The target is a bacterial GntR family transcriptional regulator: MAMAAAAGTAGGGIVPGQEGPVLGGPVIQIPDAAAVKRAVLDRLRRAITVGEMPPGSRLRQTQLAAALGVSRMPVRDAISDLVAEGLAVPASGGGAVVSALSQQDMHDVYAVRATLEVFVVRELAGAVGSEQIRQLRSICLRSKKLIANDQREALTALDKEFHWALYRATGNRFLESALTPMWAQVDRIMYQILQMQDYIYLAWDEHAAIVDAIEDQDPDAAGRLMQLHLHRAAERLIEEAG

The starting design was a 77-residue minibinder: MASSRRTIAFNLILALAKIILKAMEELEDDDDMDEKTRKSYIKLIEEALASIAVLVKRAAADFFDDDDDDDDDDDDR

A model of the two together, with the target as the first chain:
């Protein structure tokens, strides 16, 4: 009698007669809404950061939703986050426009960077361990090959890695949290302005000097060197032919 | 453009304010904090407050300017 064998649950098969699903077809996979919104946000933020969407570009919800293959809600939510980050400005009709970054905005970003990052390196010079120093020196060593091979984009990414390694070396997650929103603007400045200048090569002697001061446990020297490093970056934010 | 500038300034002010609040919390909660570290937090608070003052003053000036001055001379966008 095959009826009893068909009713068994062995092998993980569906047991007839104990289940009565209205829909017997394949299970529909619905992506996590937060993951979709994060992917949209990351894609749009990168497009703004690298200049694929220059200042004045319109962020139209329907067009972006179609281009990205998603519904309008995650796009609307991502645009709202871009506005909160200062990467976009609201426009009539429910969309946004990619924001411009004025000379004053860029100098303000770097002034705040200096206040916070001078504190970071002074803190490290008083408390850093040998493992953190090895990590920082490894980053500085990696720059030498990239400089020799004229790898501007990789050096830009490595510059961010260096500064974030400093922040993480403090062990103070609050510093990381406070610095994160500012870095939306720092990324734009680095990729669109500083990467195009000799700054991206010259900064690495300055990074190495900062690490030397931290290793020497000299917070006053570390702070002065970081202040000077950021001042030199800010000098490169010279006015465009205006 | 002016409203974008105020948003960026506001975000910088917010970051500085978060640092001040955390530094104050550390000063209150760590009974064993050494004097050098205490002075470092106090200096951070003072410098962050000074930066906030500059940003607030500039944002207030932008508020009195016409920050909704769209390019009305442009018939097509």

The site was a mostly helical surface of the target. It included nonpolar residues such as Val109, Val112, Leu116, Phe119 and Phe174, along with the acidic Asp105 and Asp108. Two binder helices lay against it. All structures and outcomes here were computed, and none was confirmed by experiment.

Each round changed the baseline, the best design so far, and was compared with it.

## Round 1: A15Q and S51Q

A15Q and S51Q were examined together, and predicted binding was enhanced. On the binder's first helix, Ala15 had only grazed the target's Ala178, whereas Gln15 packed against Pro181. On the second helix, position 51 traded a hydrogen bond to the target's Thr115 for packing on Ala111. The longer side chains probably reached more surface, though their contributions could not be separated. Both entered the baseline.

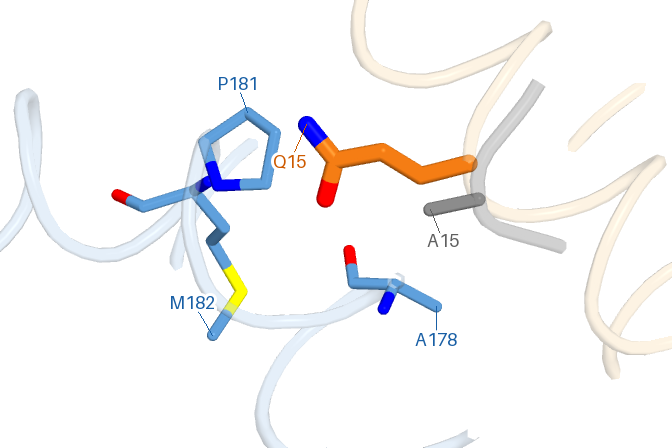
A15Q near the target's Ala178, Pro181 and Met182, with the old side chain gray, the new one orange and target residues blue. Only one of the repeated predictions is pictured each time, with dashes for its possible hydrogen bonds; some don't hold up in repeat predictions, and the text doesn't count them.

## Round 2: L16F and K18E

L16F and K18E lowered the predicted affinity sharply. On the first helix, Phe16 kept leucine's contact with the target's Val112 and added Thr115, while Glu18 lost lysine's faint touch on Phe174. The binder's Gln51 also came off Ala111. The aromatic ring may have crowded the space between the helices, although the charge reversal could have contributed. Neither change was kept.

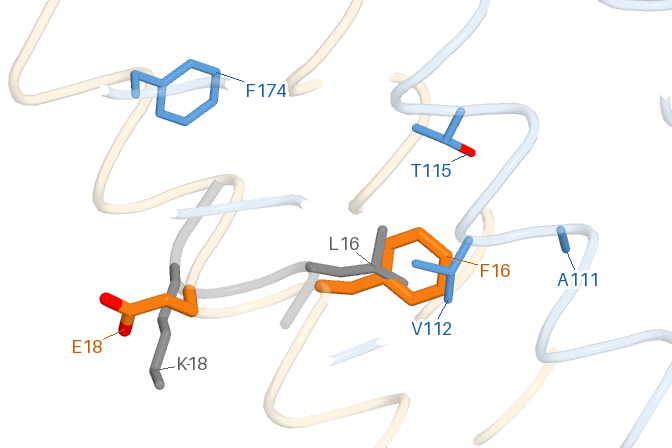
L16F and K18E with the target's Ala111, Val112, Thr115 and Phe174.

## Round 3: L12V and I19V

For L12V with I19V, the prediction was much weaker binding. Both shortened nonpolar side chains on the first helix. Val12 kept the target's Val112 and gained Met182 but lost Asp108 and Val109, while Val19 retained only Leu116, giving up Phe174 and Ala178.

Elsewhere, the binder's Gln51 gained packing and a hydrogen bond with the target's Thr115, but Ile8 left Gln185 and Tyr41 left Phe119. Thinner packing plausibly explained the loss, though this round could not assign it to one position. The baseline stood.

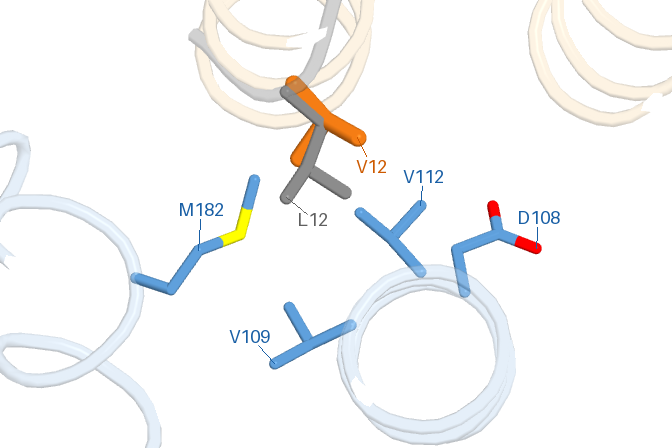
L12V among the target's Asp108, Val109, Val112 and Met182.

## Round 4: L55M and R58I

After L55M and R58I, the modelled affinity was far lower. On the second helix, Met55 packed on the target's Asp108 as leucine had. Arg58 had packed on Gln104 and formed a salt bridge with Asp108, which Ile58 merely brushed. The binder's Ile8 also lost its contact with Gln185. Isoleucine cannot pair with a carboxylate, so the missing salt bridge was the likeliest cause. Both changes were dropped.

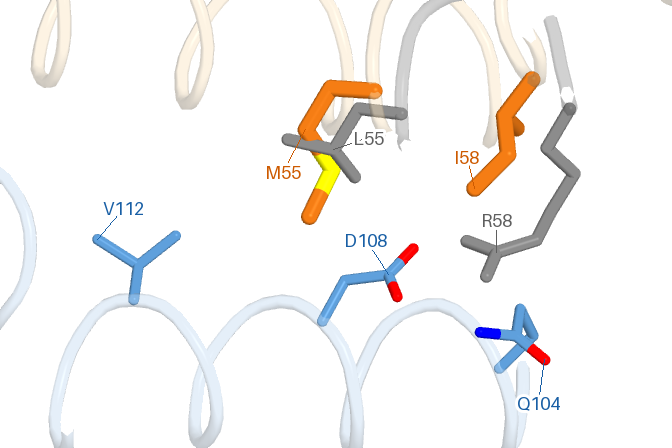
R58I and L55M beside the target's Gln104, Asp108 and Val112.

## Round 5: I19V and S40N

Where I19V and S40N were made, the expected affinity climbed. Val19 again kept only the target's Leu116. On the second helix, Asn40 preserved serine's packing on Phe119 and hydrogen bond to Glu123, and added packing on Arg122 and Glu123. Its larger polar side chain seemed to suit this charged patch.

Both changes were carried forward. Since Val19 was tolerated here, L12V became the stronger suspect in round 3.

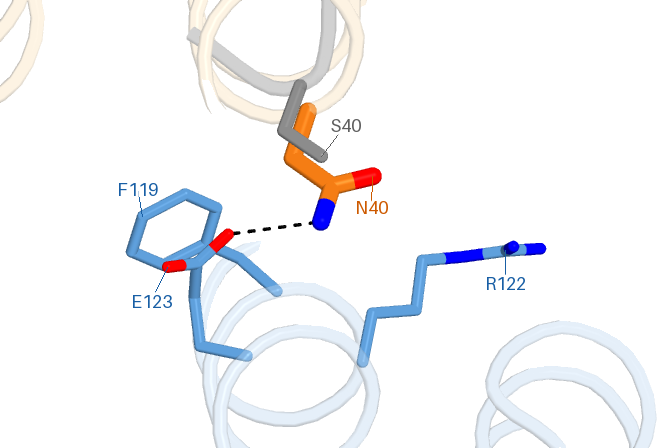
S40N with the target's Phe119, Arg122 and Glu123.

## Round 6: T7I and K22M

T7I and K22M left predicted binding essentially unaffected. On the first helix, Ile7 packed on the target's Val83, Gly86 and Val89, which threonine had only skimmed. Met22 lay against Phe174, as lysine had. The added contacts brought no evident benefit, and the baseline was retained.

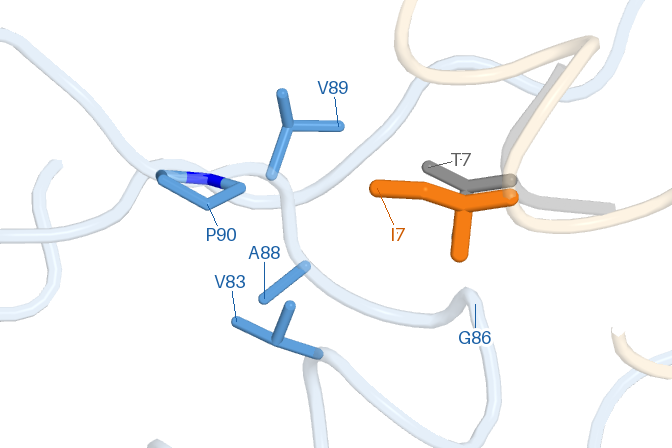
T7I near the target's Val83, Gly86, Ala88, Val89 and Pro90.

## Round 7: I8D and K43D

I8D and K43D lowered the computed affinity. The first helix's Ile8 had packed on the target's Leu101, Asp105 and Gln185. Asp8 gave up that packing and put a negative charge near Asp105. Position 43 made no stable contact before or after, so repulsion and lost packing at position 8 were the more plausible explanation. The pair was discarded.

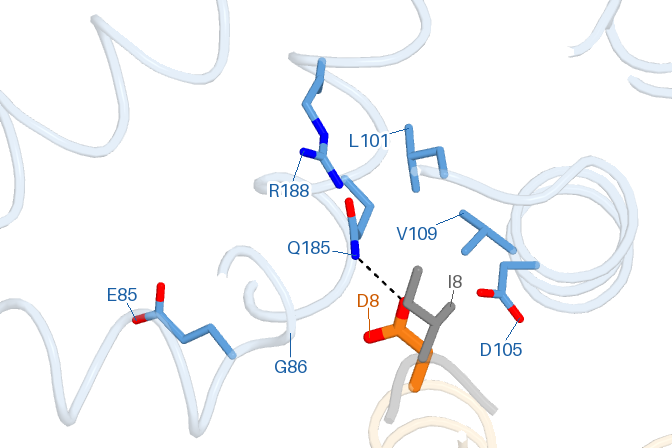
I8D with target residues including Leu101, Asp105 and Gln185.

## Round 8: K18E and A48N

The prediction for K18E with A48N was reduced binding. Neither Lys18 nor Glu18 held a lasting target contact. On the second helix, Ala48 had lightly touched the target's Thr115, and Asn48 grazed both Thr115 and Leu116. The binder's Gln51 lost its packing on Ala111. Asparagine may have disturbed the local fit, but the contacts did not settle the cause. Neither change was adopted.

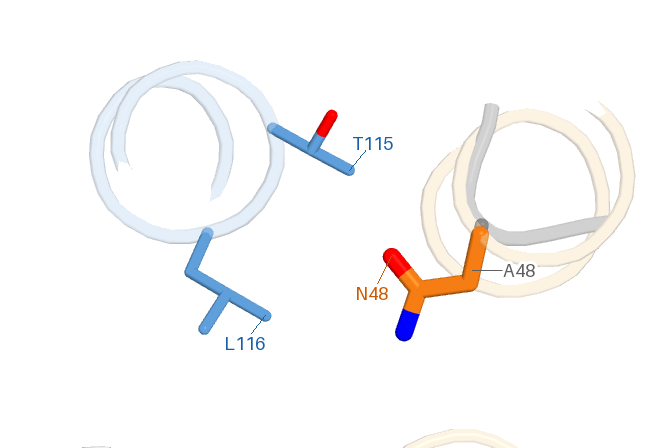
A48N beside the target's Thr115 and Leu116.

## Round 9: L16Q and K22R

After L16Q and K22R, the predicted affinity was much lower. The binder's Leu16 had packed on the target's Val112, and Lys22 on Phe174. The variant could not be placed reliably, so its contacts were unknown. Together with round 2, this suggested that position 16 suited a medium-sized aliphatic residue better than an aromatic or polar one, although neither round isolated it. The baseline stood.

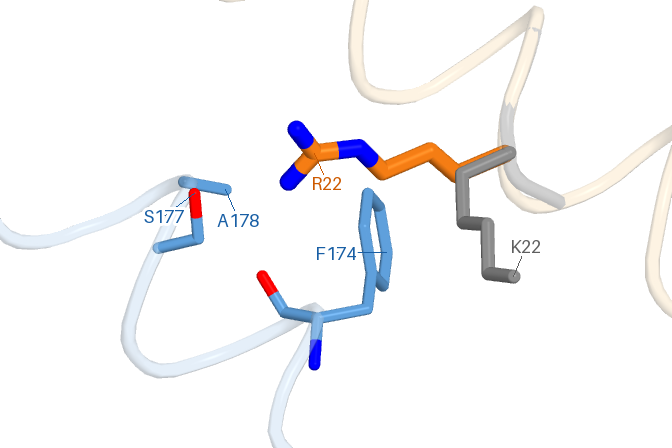
K22R, with the variant laid onto the earlier design's pose, near the target's Phe174, Ser177 and Ala178.

## Round 10: I8V and L12M

Where I8V and L12M were made, the modelled affinity was roughly preserved. The binder's Val8 kept the target's Leu101 and Asp105 but no longer reached Gln185. Met12 kept leucine's contacts with Asp108, Val109 and Val112 and added Met182. A small loss and a small gain may have cancelled. The pair was not carried forward.

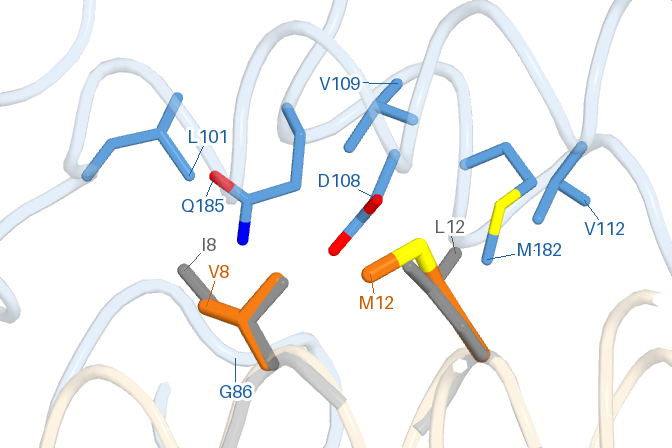
I8V and L12M with target residues including Leu101, Asp108, Val109, Val112, Met182 and Gln185.

## Round 11: S4A and K36D

With S4A and K36D, predicted binding was largely unaffected. Near the start of the first helix, Ser4 had hydrogen-bonded to the backbone of the target's Ala100, whereas Ala4 only brushed Val89. On the second helix, Asp36 lost lysine's marginal contact with Pro219. Neither interaction appeared essential, and the baseline stayed.

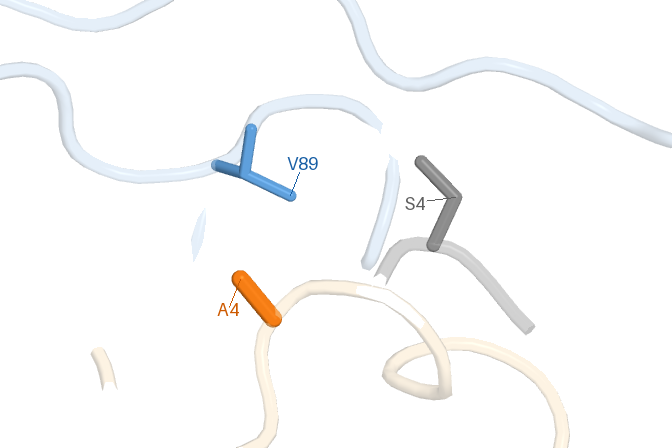
S4A near the target's Val89, with the old binder laid onto the new pose.

## Round 12: L12M and A48S

L12M and A48S raised the expected affinity. The binder's Met12 again added the target's Met182 to leucine's contacts, while Ser48 lightly touched Leu116 as well as Thr115. Elsewhere, the binder's Arg5 gained a salt bridge with Asp105 and Gln15 gained packing on Ala178, although Ile8 came off Asp105 and Gln185.

Flexible methionine probably filled this mostly nonpolar patch well. However, it had given no net gain in round 10, so it could not take sole credit. Both changes joined the baseline.

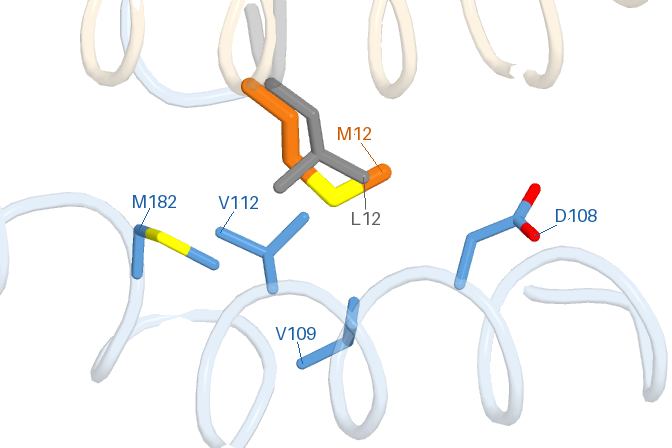
L12M among the target's Asp108, Val109, Val112 and Met182.

## Round 13: K22M and K36Q

K22M with K36Q was predicted to do little to binding. The binder's Met22 again packed on the target's Phe174, and Gln36 made a new contact with Pro219. As in round 6, position 22 seemed not to need its charge, perhaps because either side chain could lay carbon atoms against the ring. Neither change was kept.

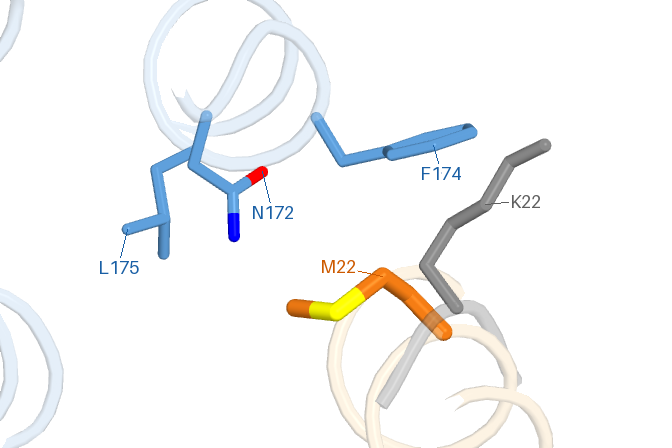
K22M near the target's Asn172, Phe174 and Leu175.

## Round 14: L44I and E47Q

After L44I and E47Q, the computed affinity was lower. On the second helix, Ile44 still packed on the target's Phe119, and Gln47 grazed Thr115 as glutamate had. The distant salt bridge between the binder's Arg5 and the target's Asp105 disappeared, but the local contacts did not explain the decline. The pair was set aside.

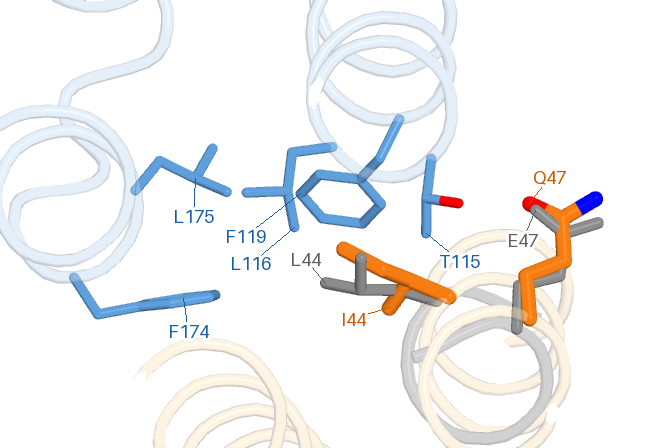
L44I and E47Q with target residues including Thr115, Leu116 and Phe119.

## Round 15: S48N and R58Q

Where S48N and R58Q were made, the predicted affinity fell steeply. The binder's Ser48 had lightly touched the target's Thr115 and Leu116, while Arg58 had packed on Gln104 and paired with Asp108. No dependable binding arrangement emerged for the variant. Neutral glutamine cannot form that salt bridge, echoing round 4, but Asn48 had also accompanied a loss in round 8, so both may have mattered. Neither was kept.

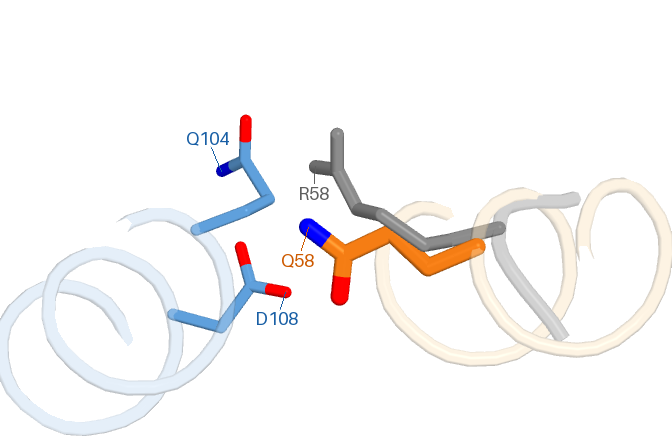
R58Q, with the variant laid onto the earlier design's pose, beside the target's Gln104 and Asp108.

## The resulting design

The best design came from round 12 and carried L12M, A15Q, I19V, S40N, A48S and S51Q. Its interface was modelled with confidence, and it was predicted to bind far better than the starting design.

Its sequence was: MASSRRTIAFNMILQLAKVILKAMEELEDDDDMDEKTRKNYIKLIEESLAQIAVLVKRAAADFFDDDDDDDDDDDDR

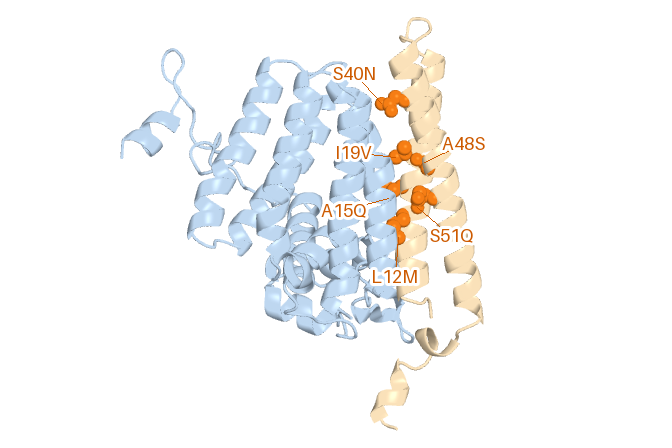
The whole final complex, with the target pale blue, the binder pale orange and side chains that differ from the start shown as orange spheres.

## What the target wanted

Because changes came in pairs, the preferences at single positions remained inferences. On the binder's first helix, the predictions favored methionine or leucine at 12 and leucine at 16, both against the target's Val112. They also favored glutamine at 15 against Ala178 and Pro181, while valine sufficed at 19 against Leu116 and Phe174.

On the second helix, they favored asparagine at 40 beside the target's Arg122 and Glu123, with Tyr41 and Leu44 on Phe119. A small residue suited 48, and glutamine at 51 reached Ala111. The binder's Arg58 and Arg5 complemented the target's Asp108 and Asp105, respectively.

The predictions argued against an acid at binder position 8, a shorter side chain at 12, an aromatic or polar one at 16, asparagine at 48 and loss of the arginine at 58. Extra contacts at 7 and 36 brought no evident gain.